# Side-chain swaps in an antibody Fv against a zinc-binding PAAR protein

Target sequence: MSKPLIIVGDSHSHGGNVLNSSADMDIGGKLVACEGDEALCHVHGLTKIGAATSNITCGGRRVACDGDRLACGAVLKASQDAVDCF

Starting Fv: VH: EVQLVQSGAEVKKPGASVKVSCKASGYTFTDRVIHWVRQAPGQGLEWIGGILARFDVAKYRQKFQGRVTMTADTSTSTVYMELSSLRSEDTAVYYCARLAMRIPGGSSADNEDVWGQGTLVTVSS VL: DVQVTQSPSSLSASVGDRVTITCRSSQSLDDTDYGEALSWYLHKPGKAPQLLIYEGSNRASGVPDRFSGSGSGTDFTLTISSLQPEDFATYYCMQDYELPLTFGQGTKVEIK

The predicted pose of the binder on its target:
């Protein structure tokens, strides 16, 4: 089942958002987020995207998808539905 | 060792303000949220708000919005909680806390829940 | 907002008793595949709250194994398998799924 990709600025269940990405791939001018990219968590502070589940890589790191988790446990929420990962 | 050390007890009159400090040590101060929680006599624990110094972001429980301000001084690793327009029901012990967070490859100190010792604020006429 | 409700509000017990305290949330606290966004705290007068259980079932460092947490989704239980003298305190559940952080009303465990 495919799931939308996560981009910089996407939110998550704890409140906050993906902060940045070192990827050079974007959707609509927003960078695609990958494992290890920084995120802000309003509950915990500065955290990172944890192990991603997709089969797509960017710079050797897996691309994050809707439902993937931050290290603090939060569930990522994709804001776009045009591009999916598997 | 991670520590949160709070300022001492305060006695205030209704309508005044109080500013409680919480000095952090033993971890990267700017990158973790400091939460404030209080307990009034005979009551349970109540979250007031939290602040993340790195981005100067503070979030407050709605009932305190407009009366509470949280600030951080990164040079001293200290968070301040100021509560204005004090009422008798604001009498409570105020705690600062840094919640545990799972950090792969991080130190055990980063994964611990840490609370300050508490600051009694008494509001009486 | 997520609300959490504890039961009972108080109980009396003897040293050696098995004690259970429940916490119910207004929505699922499923946060990760390995945990729930629900913690249990012990609180004694004059002391800071002490974390006992995090992520639903994980014991915090230094917490005796007589304390265990269980449950998932909306229903959670703290169990003390054999109550000790130092365990007479007030216990709180707390959700950290989202802001505002919310606590149960507390359960006072008193000596019988």
């Amino acid at each position: 089942m495919s799931k939308p990709l996560i981009i910089v600025g996407d939110s998550h269940s704890h409140g906050g958002n993906v902060l940045n990405s070192s990827a050079d791939m974007d959707i609509g001018g927003k960078l695609v987020a990958c494992e290890g990219d920084e995120a802000l968590c309003h509950v915990h502070g500065l955290t990172k995207i944890g192990a991603a589940t997709s089969n797509i890589t960017c710079g050797g790191r897996r691309v994050a998808c809707d439902g993937d988790r931050l290290a603090c446990g939060a569930v990522l929420k994709a804001s776009q539905d045009a591009v999916d990962c598997f | 060792e991670v520590q949160l050390v709070q300022s001492g007890a305060e006695v205030k009159k209704p309508g005044a303000s109080v500013k409680v400090s919480c000095k952090a040590s033993g971890y990267t101060f700017t990158d973790r949220v400091i939460h404030w929680v209080r307990q009034a006599p005979g009551q349970g624990l109540e979250w007031i708000g939290g602040i993340l110094a790195r981005f100067d972001v503070a979030k407050y429980r709605q009932k305190f919005q407009g009366r509470v301000t949280m600030t951080a001084d990164t040079s001293t690793s200290t968070v301040y909680m100021e509560l204005s327009s004090l009422r008798s029901e604001d009498t409570a012990v105020y705690y600062c806390a840094r919640l545990a967070m799972r950090i792969p490859g991080g130190s055990s100190a980063d994964n611990e829940d840490v609370w300050g010792q508490g600051t009694l604020v008494t509001v009486s006429s | 907002d997520v609300q959490v409700t504890q039961s009972p509000s108080s109980l009396s017990a003897s040293v050696g008793d098995r004690v259970t305290i429940t916490c119910r949330s207004s929505q699922s606290l499923d946060d990760t595949d390995y945990g729930e966004a629900l913690s249990w705290y012990l609180h004694k007068p004059g002391k800071a709250p002490q974390l006992l259980i995090y992520e639903g079932s994980n014991r915090a460092s230094g917490v005796p194994d007589r304390f265990s947490g269980s449950g998932s989704g909306t229903d959670f239980t703290l169990t003390i398998s054999s109550l000790q003298p130092e365990d007479f305190a007030t216990y709180y559940c707390m959700q950290d799924y989202e802001l505002p952080l919310t606590f149960g009303q507390g359960t006072k465990v008193e000596i019988k």

The target is a zinc-binding Pro-Ala-Ala-Arg (PAAR) domain protein from Pseudomonadota, involved in type VI secretion. The antibody's heavy chain mainly covers target L40 to L46, a stretch that mixes hydrophobic side chains with histidines. The light chain shares target H42 and V43 and also reaches S13 and R69.

Residues are numbered sequentially along each chain, not by an antibody scheme. All structures and binding outcomes here are computed predictions, not measurements. Each variant is made from, and compared with, the best design so far, called the working design.

1. Light-chain T32S removes a methyl group from a CDR-L1 threonine that rests against target R69. The swap leaves the predicted hold on the target about as it was, so threonine stays. Serine only grazes target R69 and V75, which suggests that the methyl contributes little here.

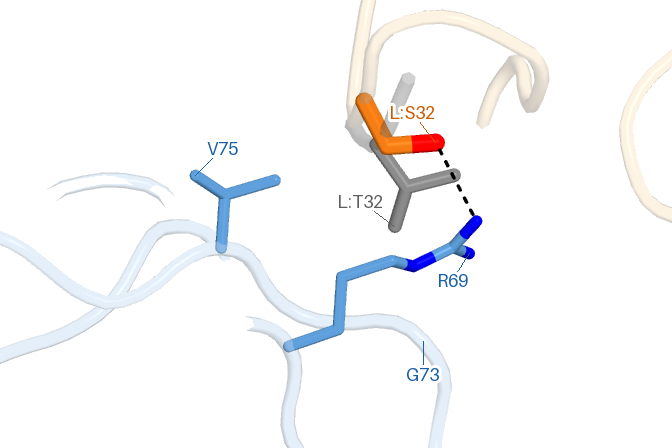
Light-chain T32S near target R69, G73 and V75, with the old side chain in gray (overlaid on the new pose), the new one in orange and target residues in blue. Here and below, any dashes link polar atoms that lie close in one sampled model; the description keeps to bonds found in a majority of the models.

2. Light-chain D31E lengthens a CDR-L1 aspartate that only brushes target R69 and V75. The expected effect on affinity is beneficial, and the swap joins the working design. Glutamate hydrogen-bonds to target H14 and lies against G73, so the extra methylene probably brings the carboxylate within reach of a partner. Heavy-chain P104 also gains contact with target A71, and light-chain Y34 with A71 and G73, while heavy-chain R54 leaves target L46.

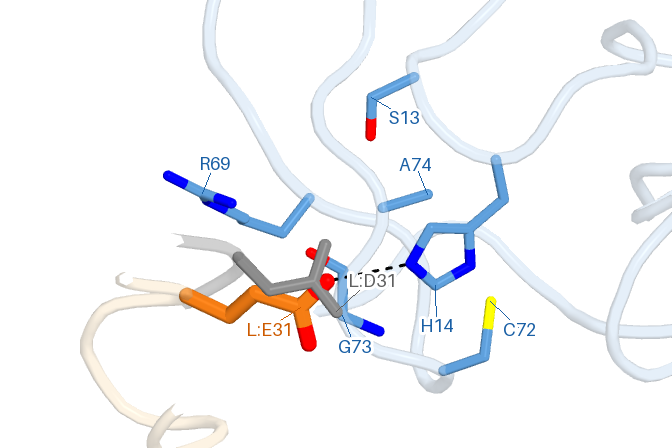
Light-chain D31E with target H14, R69 and G73.

3. Light-chain Y97E puts an acid in place of a CDR-L3 ring that touches target S13. The modelled complex is likely no tighter or looser, and tyrosine stays. Glutamate merely skims target S13 and H14, but heavy-chain R54 regains target L46 and light-chain Y34 hydrogen-bonds to the backbone of target L70. Either the ring's contact is worth little or these gains offset its loss.

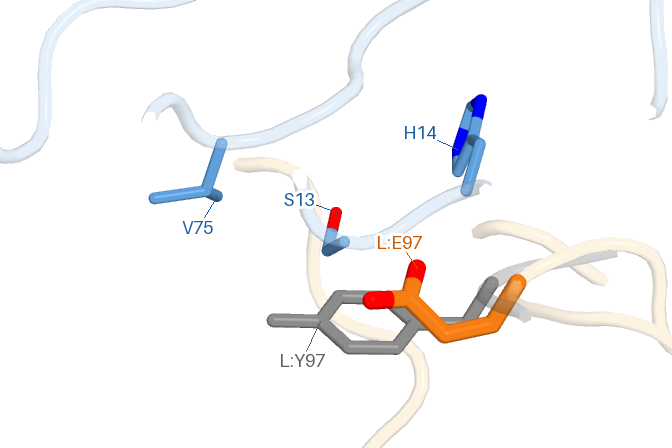
Light-chain Y97E with target S13, H14 and V75.

4. Heavy-chain F55D replaces a CDR-H2 phenylalanine that leans on target L19 and L40. Introduce it and predicted binding improves, so it is carried forward. Aspartate still touches target L40 and adds a hydrogen bond to H42. Heavy-chain L52 now meets target H42 and heavy-chain R54 meets target L40 and L46, though light-chain Y97 loses target S13. The new bond and a better-seated loop seem to outweigh the ring's hydrophobic contact.

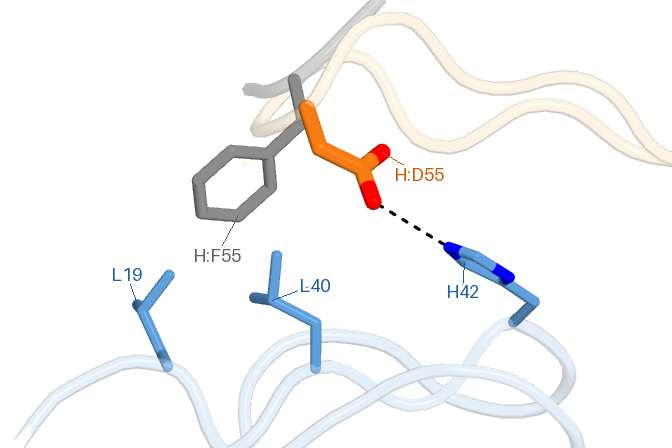
Heavy-chain F55D with target L19, L40 and H42.

5. Heavy-chain H35A trims a CDR-H1 histidine that sits against target V43 and hydrogen-bonds to its backbone. Think of it as a large downgrade to predicted binding; histidine stays. Alanine makes no stable contact with the target, probably leaving both a gap and a backbone group without its partner.

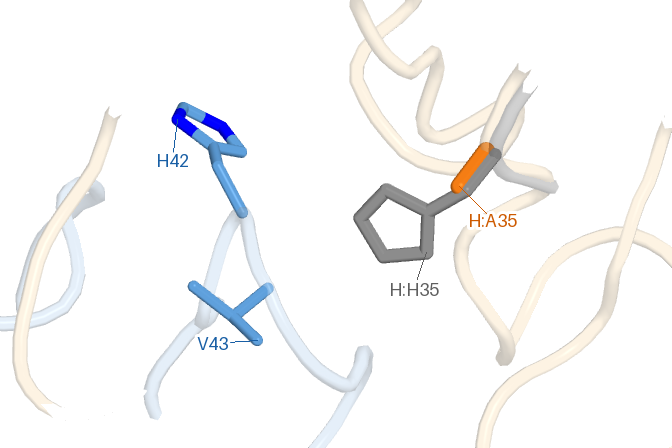
Heavy-chain H35A with target H42 and V43.

6. Light-chain Y34R exchanges a CDR-L1 tyrosine spread across target R69, L70, A71 and G73. The computed grip is essentially unchanged, and the working design keeps tyrosine. Arginine lies against target C72 and G73, so its long chain and flat tip may supply a different but comparable contact surface.

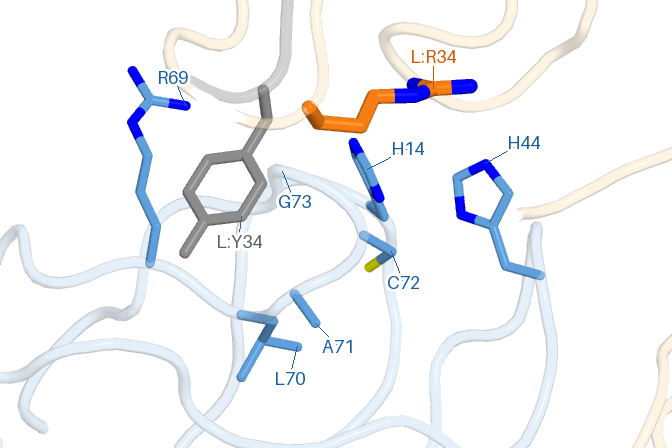
Light-chain Y34R with target H14, H44 and R69 to G73.

7. Heavy-chain L52F enlarges a CDR-H2 leucine nestled among target L40, H42 and G45. The predicted effect on affinity is detrimental, so leucine stays. Phenylalanine keeps target L40 and G45 but loses H42. Heavy-chain R54 and D55 both leave target L40, and the backbone hydrogen bond between heavy-chain V33 and target H44 disappears. The ring appears to wedge its neighbours away from the target.

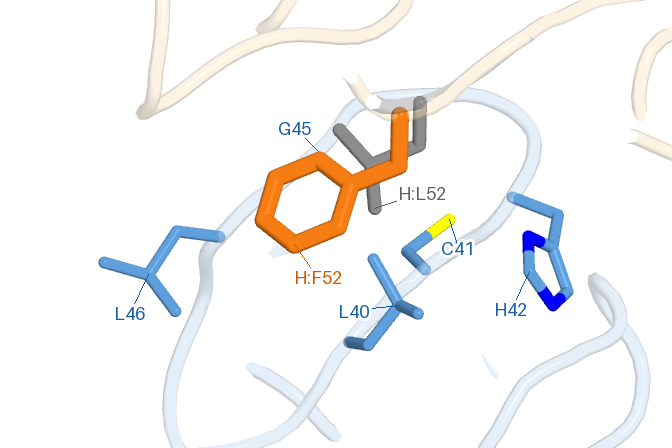
Heavy-chain L52F with target L40, H42 and G45.

8. Light-chain E98D shortens a CDR-L3 glutamate in faint contact with target S13. The resulting complex is predicted to be looser, and the swap is dropped. Aspartate touches that serine just as faintly, so the contacts do not explain the result.

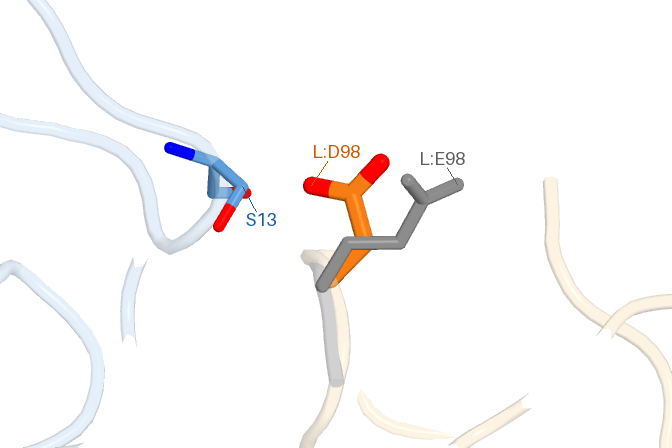
Light-chain E98D with target S13.

9. Light-chain D30P places proline in CDR-L1, where aspartate just grazes target R69. Make this swap and predicted binding falls steeply; aspartate stays. Proline grazes the same residue, but light-chain E31 loses its hydrogen bond to target H14 and its contact with G73, and light-chain T32 loses a hydrogen bond to target R69. A new bond from the light-chain Y97 backbone to target H14 does not compensate. Proline's restricted backbone probably reshapes the loop.

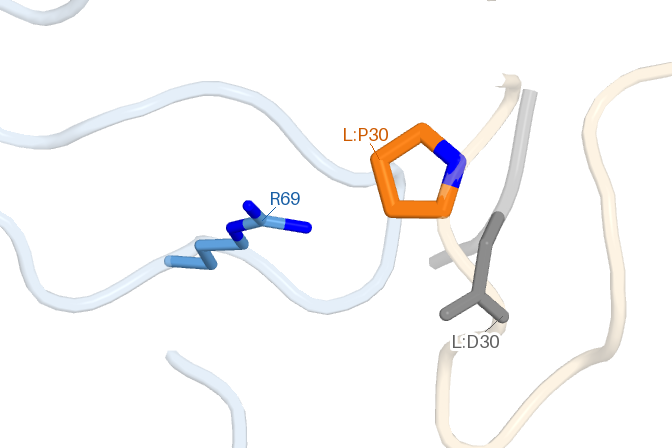
Light-chain D30P with target R69, the old binder overlaid on the new pose.

10. Heavy-chain D55T replaces the aspartate that touches target L40 and hydrogen-bonds to H42. Count it as a downgrade to modelled binding; it is not kept. Threonine hardly reaches target L40 and lacks the hydrogen bond. Heavy-chain L52 and V57 also lose target H42, and heavy-chain R54 loses target L40. This suggests that aspartate's advantage lies in its carboxylate, beyond being smaller than phenylalanine.

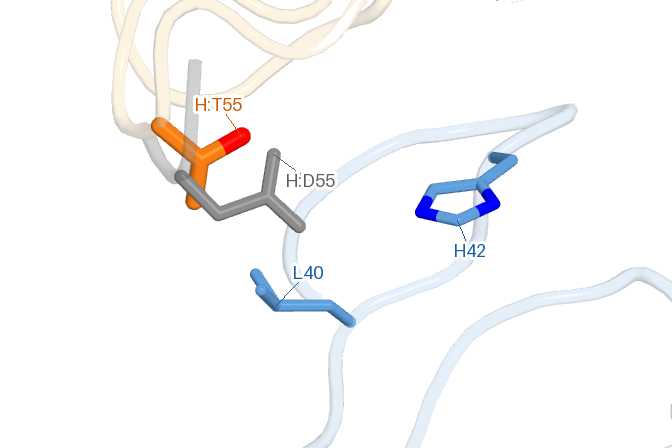
Heavy-chain D55T with target L40 and H42.

11. Heavy-chain A100R puts a long, positive side chain in CDR-H3, where alanine only brushes target H44. The computed effect on affinity is beneficial, and arginine enters the working design. It too only brushes that histidine, while heavy-chain R32 loses a hydrogen bond to the target H44 backbone. These contacts do not account for the gain, which may come from an effect within the antibody.

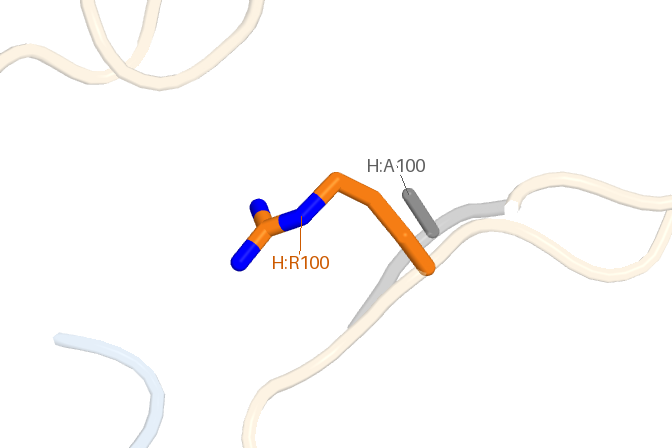
Heavy-chain A100R, with no target residue close enough to draw.

12. Light-chain D30E keeps the charge but lengthens the aspartate at the fringe of target R69. The modelled complex is likely looser, so aspartate remains. Glutamate's contact is equally slight. Elsewhere, light-chain Y34 loses target L70, and heavy-chain M101 trades target T47 for C72. As with proline, the cost looks indirect, perhaps because aspartate helps set the loop's shape.

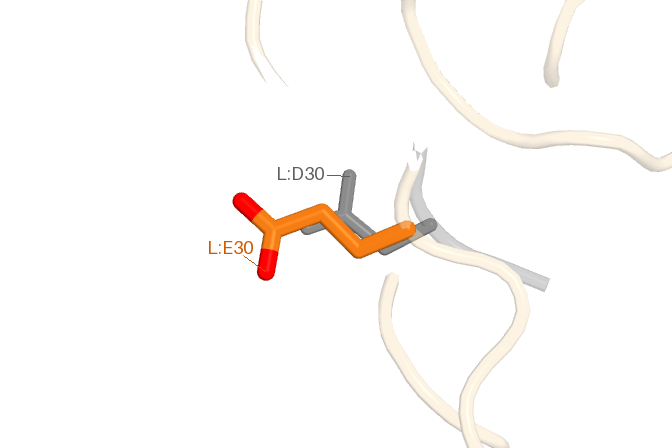
Light-chain D30E, with no target residue near enough to show.

13. Light-chain Y34I substitutes a branched aliphatic side chain for the ring covering target R69, L70, A71 and G73. What you get is a decline in predicted binding, and tyrosine stays. Isoleucine retains only target G73, and heavy-chain M101 loses target T47. Since arginine is tolerated here, reach probably matters more than hydrophobicity.

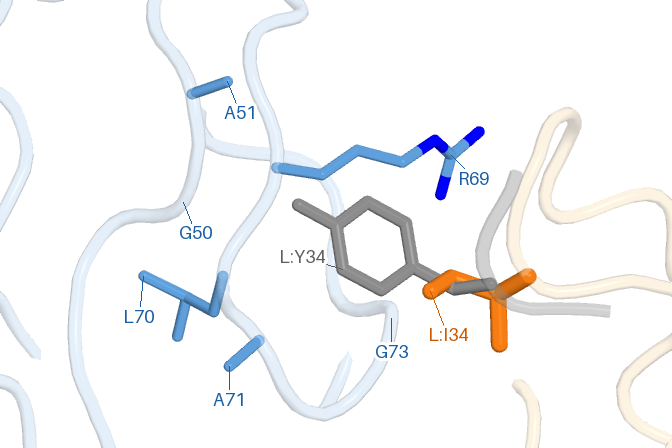
Light-chain Y34I with target R69, L70, A71 and G73.

14. Light-chain L101F enlarges a CDR-L3 leucine that rests on target V43. Think of it as a major downgrade to expected binding; leucine remains. The ring still touches that valine, and light-chain Y34 gains a hydrogen bond to the target L70 backbone. However, hydrogen bonds vanish between heavy-chain V33 and target H44 and between light-chain E31 and target H14, and heavy-chain L52 loses target H42. The added bulk plausibly shifts the target against both chains.

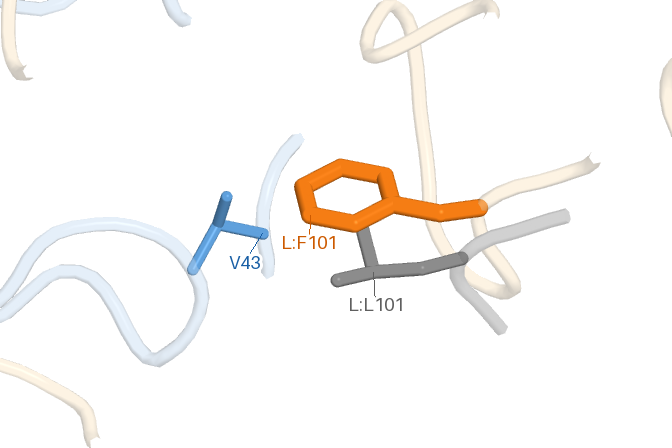
Light-chain L101F with target V43.

15. Light-chain E31Y replaces the glutamate that hydrogen-bonds to target H14 and touches G73. It leaves the predicted hold far looser and is set aside. Tyrosine makes both of those contacts, yet light-chain D96 loses its hydrogen bond to target H44, light-chain Y34 loses target L70, and heavy-chain M101 loses target T47. A bond to target H14 is apparently not enough; glutamate's charge or slimmer shape may also matter.

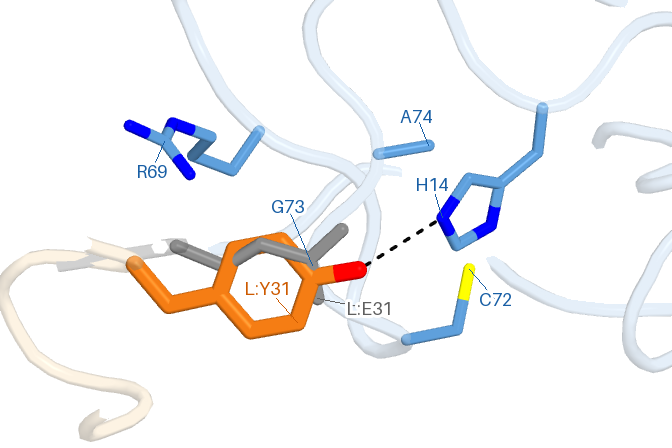
Light-chain E31Y with target H14, R69 and G73.

16. Light-chain E31L makes that same partner of target H14 and G73 nonpolar. The expected effect on affinity is detrimental, so glutamate stays. Leucine touches target R69 and G73 and bonds to R69 through its backbone, while the light-chain Y97 backbone takes over target H14. Light-chain T32 and D96 lose their hydrogen bonds to target R69 and H44, respectively, and heavy-chain M101 moves from target T47 to C72. The new contacts seem a poor substitute for the polar network that accompanies glutamate.

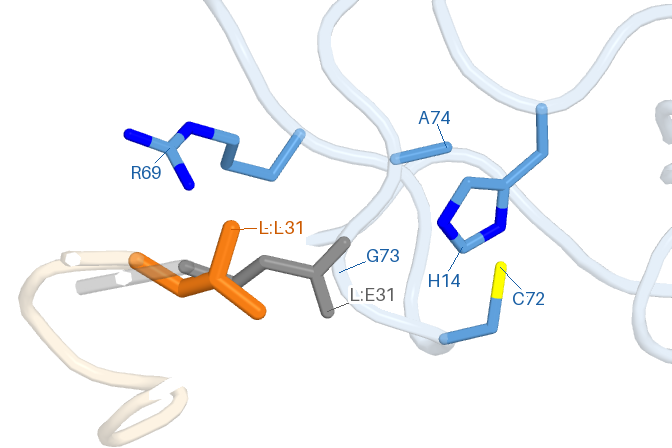
Light-chain E31L with target H14, R69 and G73.

The best design overall carries light-chain D31E, heavy-chain F55D and heavy-chain A100R, and it is predicted to bind far better than the start.

Final Fv: VH: EVQLVQSGAEVKKPGASVKVSCKASGYTFTDRVIHWVRQAPGQGLEWIGGILARDDVAKYRQKFQGRVTMTADTSTSTVYMELSSLRSEDTAVYYCARLRMRIPGGSSADNEDVWGQGTLVTVSS VL: DVQVTQSPSSLSASVGDRVTITCRSSQSLDETDYGEALSWYLHKPGKAPQLLIYEGSNRASGVPDRFSGSGSGTDFTLTISSLQPEDFATYYCMQDYELPLTFGQGTKVEIK

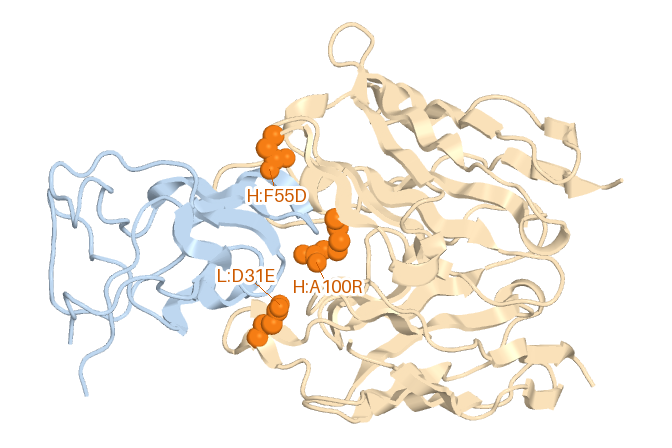
The final complex, with the target in pale blue, the binder in pale orange and the side chains that differ from the start as orange spheres.

The predictions favor a close fit around target L40 to L46. Heavy-chain D31 and V33 form backbone hydrogen bonds with target L46 and H44. Target V43 is best served by histidine at heavy-chain 35 and leucine at light-chain 101, and target L40 and H42 by leucine at heavy-chain 52 and aspartate at heavy-chain 55.

Around target H14 and R69 to G73, they favor glutamate at light-chain 31 and a far-reaching side chain, tyrosine or arginine, at light-chain 34. Both patches thus seem to reward an acid that can reach a target histidine. Arginine at heavy-chain 100, aspartate at light-chain 30 and glutamate at light-chain 98 are also preferred, despite scant target contact.

The predictions argue against enlarging either leucine to phenylalanine, trimming heavy-chain H35, putting proline at light-chain 30, or replacing the histidine-facing acids with uncharged side chains.